# Nanobody mutations at the interface with a copper-binding protein

The target was a copper-binding protein from an Alphaproteobacteria bacterium.

Target sequence: MTLVRNLALAGLVAVGLAGPAGAAGNLTTGATTIKIDLTPDKKFSTTAIEMETGKAYNLDITQRGTTEMQFHAPDLFGNSYIFQIVIEGKEIKPTGLRFLEFDEGGTIRVHLVPIRIGAFKYWVQGQEATMTGTVTVK

Starting nanobody, numbered sequentially along the chain: EVQLVESGGGLVQAGGSLRLSCVASGIIISDHELAWYRQPPGNERDWVATIGKNQTNYADSVKGRFTVSRDNAKNTLYLQMNSLEPEDTATYYCWDNESEIWGQGTLVTVSS

In silico complex, binder last:
């Protein structure tokens, strides 16, 4: 004789009451393009940029001059996921990024997702007095 | 001593052409990085074109319409401006990167 101790508990088993955790998905899609020009008079086209963590950006960095410039943003790059670098339609999937060097004019696109808030400087090596800016990540 | 002097500006109708000159004195510009900038009325100075030893670069707004060149024998930088639009109205300046000097500017007015 089966002793059924299964009381019909009127309690709802709330399996799945936690709806989908906040949306998961590819954070690299839908990138917003931000442009930074390096001009021959040793200036940036912008020195103040705002970003949000978890959003994708295409940072289009263009040397408008023709001489060597090294673009440095170690804190931004080190606190972001770098999805790819694009040069003239060629995509590079890096594991890290130290700096970008422009031996002549052209554009390097950095497709990134910031993952920490902060104020992160960018500059051109040797031209810091006139070529320094800040990315504020919120 | 070191000077850049622009000339060739003036009044032109939309669709017209002008050639600007920038004559350098006190320096030899043959291998310099040189640039044209423009300042529209009431606005900041904007980059227009660059000429270096082996490369030329143009702002998107002027690409295909403007041509930068230099004549080393005359120590002169040029800007050939074709298919001019009212939005091209500005004072045009030349810049020499090596000496870090500006010219005094030449006014271009494009009427509609």
């Amino acid at each position: 004789m089966t002793l059924v101790r299964n009381l019909a508990l009127a309690g709802l088993v709330a399996v799945g009451l936690a709806g989908p955790a906040g949306a998961a998905g590819n954070l690299t899609t839908g990138a917003t393009t931000i442009k930074i020009d390096l001009t021959p008079d040793k200036k940036f086209s912008t020195t103040a940029i705002e970003m949000e963590t978890g959003k994708a950006y295409n940072l289009d960095i263009t040397q408008r001059g023709t001489t060597e410039m090294q673009f440095h943003a170690p804190d931004l790059f080190g606190n972001s996921y770098i999805f790819q670098i694009v040069i003239e339609g060629k995509e590079i999937k890096p594991t890290g990024l130290r700096f970008l060097e422009f031996d002549e004019g052209g554009t390097i696109r950095v497709h990134l997702v910031p993952i920490r808030i902060g104020a992160f400087k960018y500059w051109v090596q040797g031209q810091e007095a006139t070529m320094t800016g800040t990315v504020t990540v919120k | 001593e070191v000077q850049l002097v622009e000339s060739g500006g003036g009044l032109v109708q939309a669709g017209g052409s002008l050639r600007l000159s920038c004559v350098a004195s006190g320096i030899i510009i043959s291998d310099h990085e040189l640039a044209w900038y423009r300042q529209p009325p009431g606005n900041e100075r904007d980059w227009v074109a660059t000429i270096g030893k082996n490369q030329t670069n143009y702002a998107d707004s002027v690409k295909g319409r403007f041509t930068v060149s230099r004549d080393n024998a005359k120590n002169t930088l040029y800007l050939q401006m074709n298919s001019l639009e009212p939005e091209d109205t500005a004072t045009y300046y030349c810049w020499d990167n090596e000496s870090e000097i500006w010219g005094q500017g030449t006014l271009v007015t494009v009427s509609s």

All structures and binding outcomes described here were predicted from modelled interfaces, and none was measured.

## CDR2 and CDR3 facing the target

The first variant carried G52F in CDR2, and its predicted binding was much weaker than that of the starting design. Binder G52 had only grazed target T66, and with phenylalanine in its place the model found no reliable arrangement of the complex. Glycine has no side chain, so a large ring may have needed more room than the position offered.

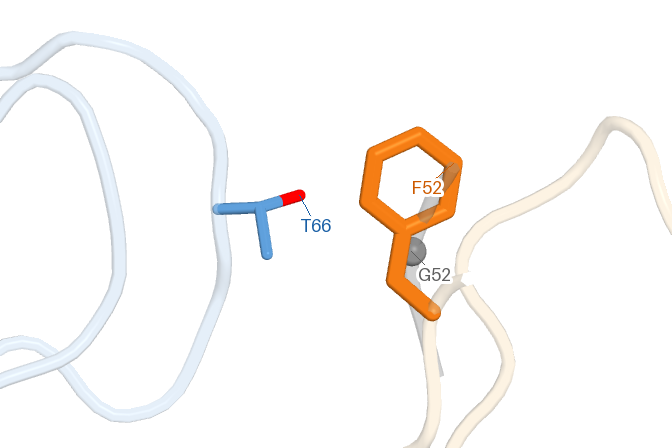
Close-up of G52F with target T66, showing the old residue in gray, the new side chain in orange and the target in blue. Here and below, any dashes link polar atoms that lie close in one sampled model; the text follows the consensus of the predictions, so the two can differ.

N57K, also in CDR2, came out far behind the starting design in the prediction. Binder N57 had formed hydrogen bonds to the backbone of target R64 and G65, whereas the lysine variant could not be placed with confidence. Replacing a short, neutral amide with a long, positively charged side chain plausibly caused repulsion from target R64.

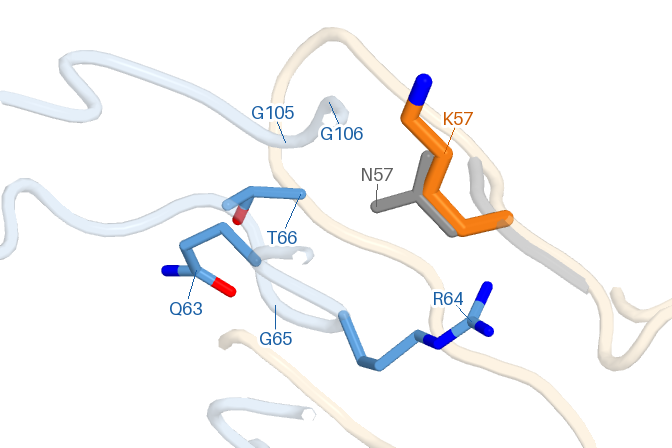
N57K shown with target Q63, R64, G65, T66, G105 and G106.

With G52K, the nanobody was much less likely to bind, by the model. The glancing contact between glycine and target T66 gave way to an uncertain binding geometry. Flexible, charged lysine fared like rigid, nonpolar phenylalanine, which suggested that the difficulty lay in adding bulk or giving up glycine.

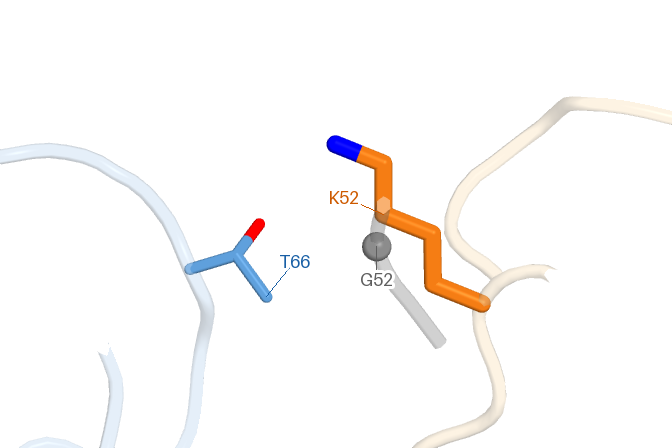
G52K shown with target T66.

Y58S, further along CDR2, sharply reduced predicted binding. Binder Y58 had made only marginal contact with target R64, yet the serine variant yielded no dependable complex. That contact did not explain so large an effect, although the aromatic ring might have supported the nanobody's own local structure.

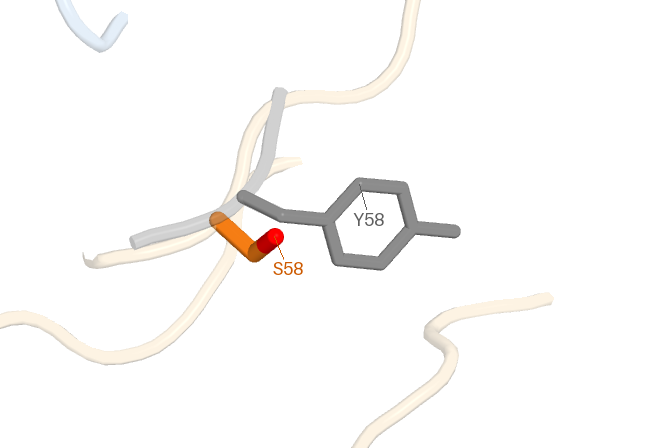
Close-up of Y58S, with no target residue near enough to be drawn.

In CDR3, N97R was expected to hurt binding greatly. Binder N97 had formed a hydrogen bond with target K42, and the model could not settle on a placement for the arginine variant. Target K42 also formed a salt bridge with binder E100 in the starting design, so a bulky positive group nearby may have repelled the lysine or disturbed that pair.

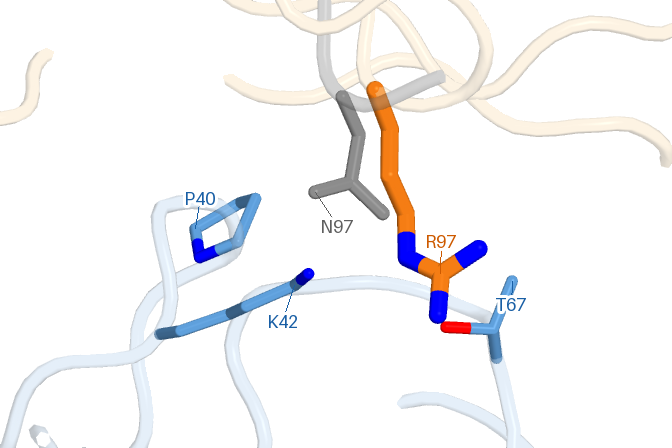
N97R shown with target P40, K42 and T67.

The CDR2 mutation Q55R made predicted binding much weaker. Binder Q55 had rested against target G105 and hydrogen-bonded to its backbone, but no trustworthy contacts could be assigned to the arginine. Although acidic target E104 lay nearby, the added positive charge brought no evident benefit. The shorter, neutral glutamine was perhaps a better fit to this stretch of backbone.

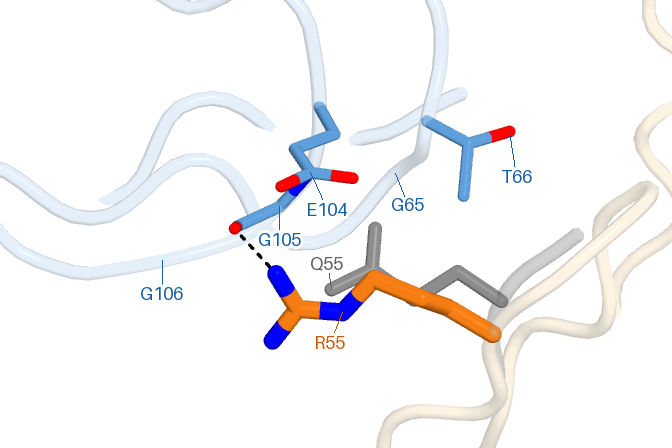
Q55R shown with target G65, T66, E104, G105 and G106.

G52L fell far behind in the prediction, and the starting design remained the running best. Where glycine had lightly brushed target T66, leucine left the orientation of the nanobody unresolved. An aliphatic side chain thus appeared no more acceptable here than an aromatic or a charged one.

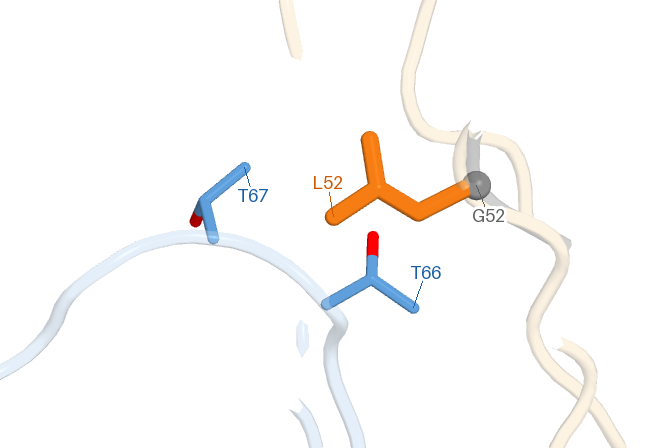
G52L laid onto the earlier design's pose, with target T66 and T67.

Predicted binding was reduced by Y58E. Binder E58, like the tyrosine before it, lay just within reach of target R64, so the contacts gave no clear reason for the decline. The penalty was smaller than with serine, possibly because a negative charge near the target arginine partly offset the loss of the ring.

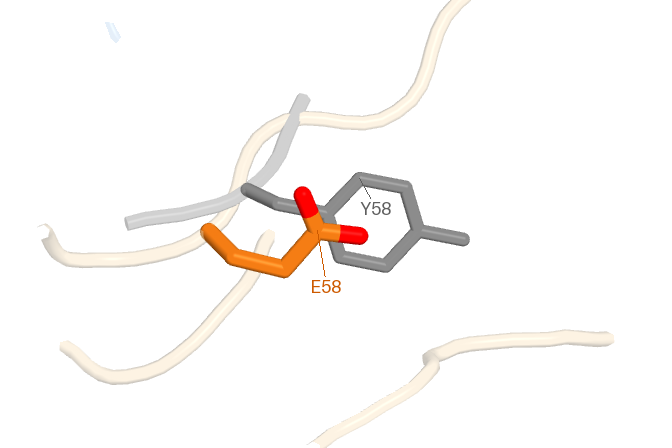
Close-up of Y58E, with no target residue within drawing distance.

## The surface around target P40 and R64

A35E, in CDR1, left the nanobody far less likely to bind, by the model. The methyl group of binder A35 had sat against target P40, and the glutamate variant had no well-defined binding mode. Binder W47, T50 and W95 also surrounded that proline, so the mutation probably forced a larger, charged group into a tight and mostly nonpolar space.

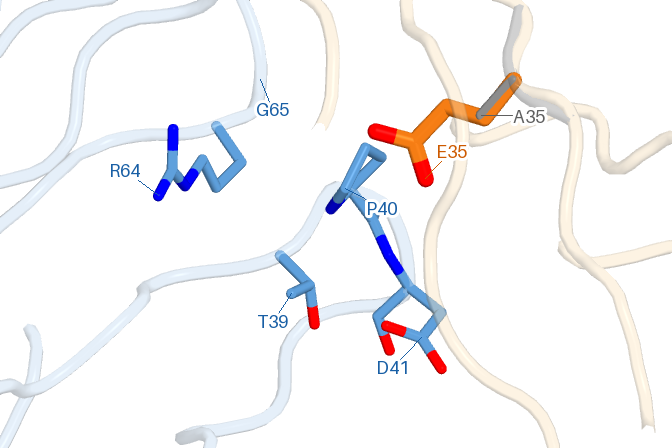
A35E laid onto the earlier design's pose, with target T39, P40, D41, R64 and G65.

The variant with T50Y in CDR2 came out far behind the running best in the prediction. Binder T50 had contacted target P40 and G65 while hydrogen-bonding to the backbone of target R64. With tyrosine, no convincing complex emerged. Both side chains carry a hydroxyl, but tyrosine holds it at the far end of a ring that was likely too large for this space.

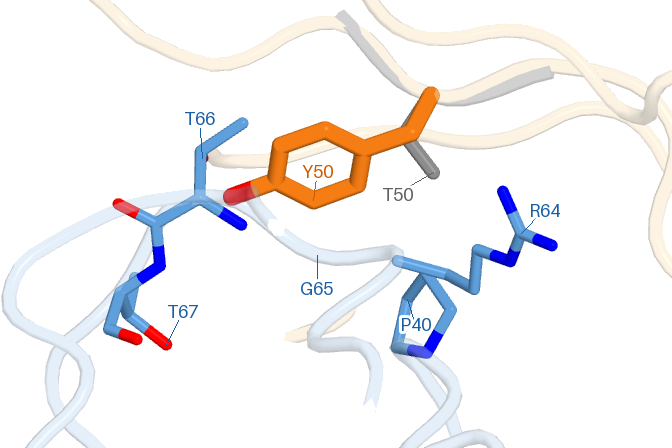
T50Y superimposed on the earlier design's pose, with target P40, R64, G65, T66 and T67.

G52V greatly weakened predicted binding. Glycine's faint contact with target T66 was again replaced by an unreliable placement. Since even valine behaved like phenylalanine, lysine and leucine, binder position 52 seemed to require either minimal bulk or a backbone conformation that glycine adopts most easily.

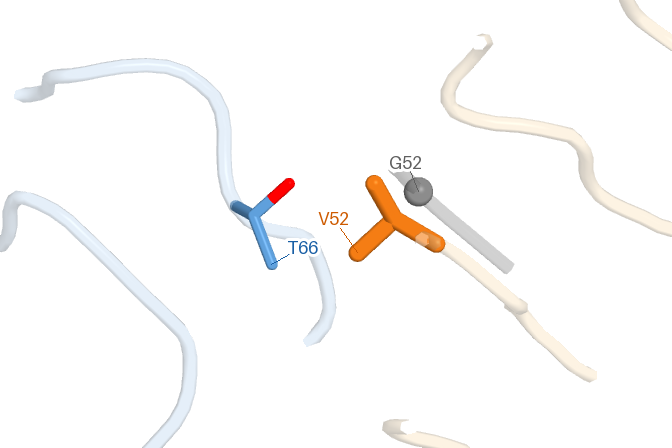
G52V shown with target T66.

Y58D was expected to hurt binding, so the starting design was still the running best. Binder D58 kept the slight contact that tyrosine had made with target R64. Elsewhere, binder W95 lost both its packing against target P40 and its hydrogen bond to that residue's backbone. These losses may have contributed, but removal of the aromatic ring was the feature shared by the serine, glutamate and aspartate variants.

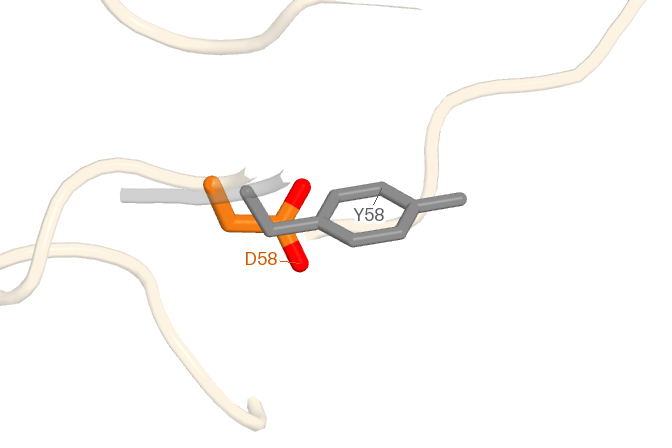
Close-up of Y58D, with no target residue close enough to appear.

## Side chains near target R64 and K42

With N57L in CDR2, predicted binding was improved, and this variant became the running best. Binder L57 exchanged asparagine's hydrogen bonds to the target backbone for packing against target R64, G65 and G105, while binder T50 lost its contact with target G65. Glycines leave the backbone accessible, and arginine has a nonpolar stretch below its charged tip. Leucine may have covered this surface well without bringing the positive charge that lysine had.

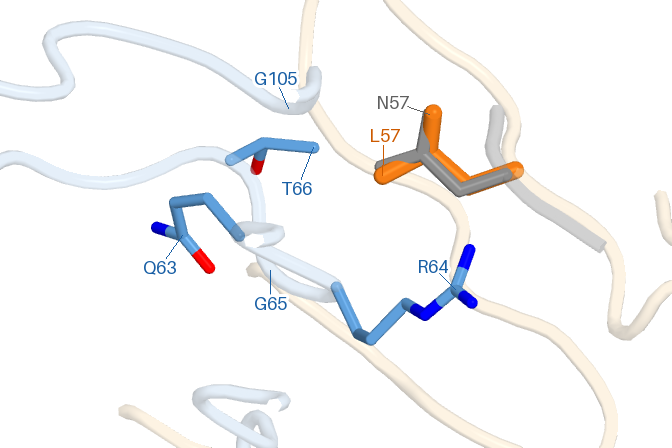
N57L shown with target Q63, R64, G65, T66 and G105.

Adding N97T in CDR3 gave a variant that came out ahead in the prediction, and the running best now carried both N57L and N97T. The hydrogen bond from binder N97 to target K42 disappeared, and T97 only skimmed target P40 and K42. These contacts did not account for the gain. Compact, uncharged and branched near the backbone, threonine might have steadied the loop while avoiding the bulk and charge of arginine.

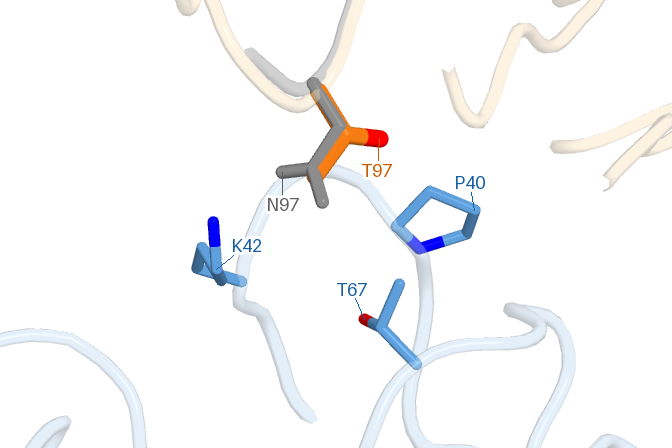
N97T shown with target P40, K42 and T67.

L57R, made on this double mutant, produced much weaker predicted binding, and leucine was retained. Binder R57 still lay against target R64 and G105, but it no longer contacted target G65 and brought its positive charge close to that of R64. Binder Q55 also lost its packing against target G105. Together with the lysine result, this pointed to charge repulsion as a likely liability at position 57.

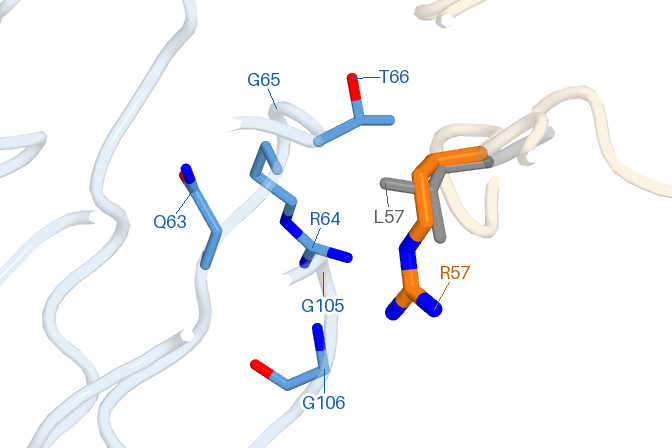
L57R shown with target Q63, R64, G65, T66, G105 and G106.

## The pocket for target P40

By the model, W95M in CDR3 made the nanobody less likely to bind than the running best, and it was not carried forward. Methionine preserved the packing against target P40 and D41 but lacked the ring NH with which tryptophan could hydrogen-bond to the P40 backbone. Binder E100 also lost its salt bridge to target K42, and binder W47 lost contact with target T39. Meanwhile, binder E33 shifted its packing from target T67 to T66, and binder T97 settled against target P40. The rigid tryptophan therefore appeared to help align the wider interface as well as supplying its own hydrogen bond.

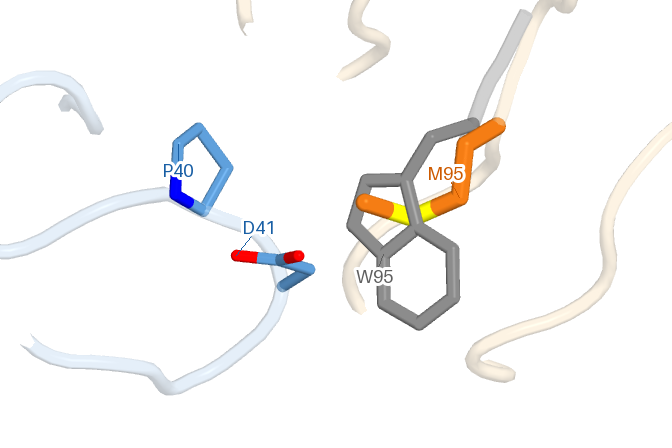
W95M shown with target P40 and D41.

T50H in CDR2 strongly reduced predicted binding and left the running best unchanged. Binder T50 had been in contact with target P40 and hydrogen-bonded to the backbone of target R64, whereas the histidine variant could not be positioned reliably. As with tyrosine, a ring able to form hydrogen bonds did not substitute for threonine, consistent with a tight limit on size.

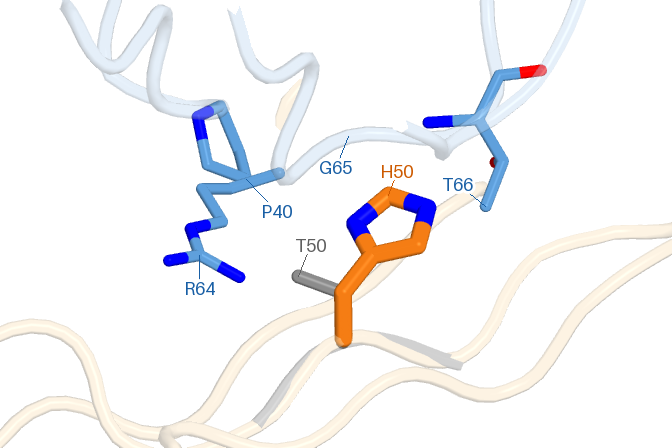
T50H laid onto the earlier design's pose, with target P40, R64, G65 and T66.

## The interface as a whole

The best design overall combined N57L and N97T. It came out far ahead of the starting nanobody in the prediction, and its interface was modelled with confidence.

Final nanobody sequence: EVQLVESGGGLVQAGGSLRLSCVASGIIISDHELAWYRQPPGNERDWVATIGKNQTLYADSVKGRFTVSRDNAKNTLYLQMNSLEPEDTATYYCWDTESEIWGQGTLVTVSS

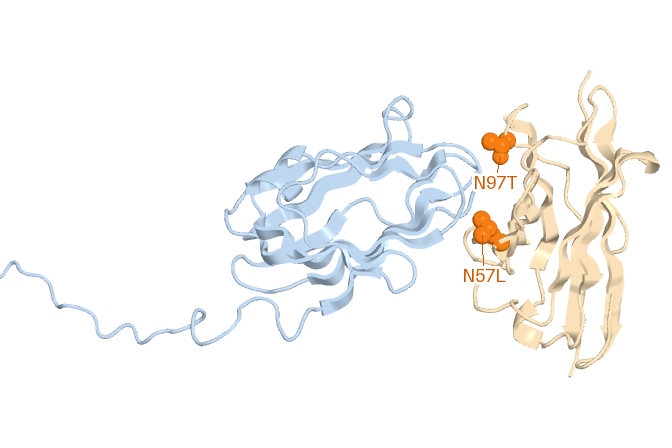
The whole final complex, with the target in pale blue, the binder in pale orange and the side chains changed by N57L and N97T as orange spheres.

In the final model, target P40 was enclosed by binder E33, A35, W47, T50 and W95. The adjacent target D41 lay against binder Y37, W95 and W102 and formed hydrogen bonds with Y37. Binder E33 hydrogen-bonded to target T66 and T67, binder E100 paired with target K42, and binder Q55 and L57 covered target G105, with L57 also reaching target R64 and G65. Binder E33, Y37, W47, E100 and W102 were never mutated, so the case for their acidic and aromatic side chains rested on modelled contacts alone.

For this target, the predictions favored a binder that fitted closely around the proline, with a small alanine at 35, a compact hydrogen-bonding threonine at 50 and tryptophan at 95. Around that core, they favored nonpolar leucine at 57, threonine at 97 and neutral glutamine at 55. They also favored keeping binder G52 and Y58, despite how little either touched the target. The changes to avoid were rings at 50, a larger charged group at 35, added bulk at 52, loss of the ring at 58, and long, positively charged side chains at 55, 57 and 97, the last two of which faced target R64 and K42.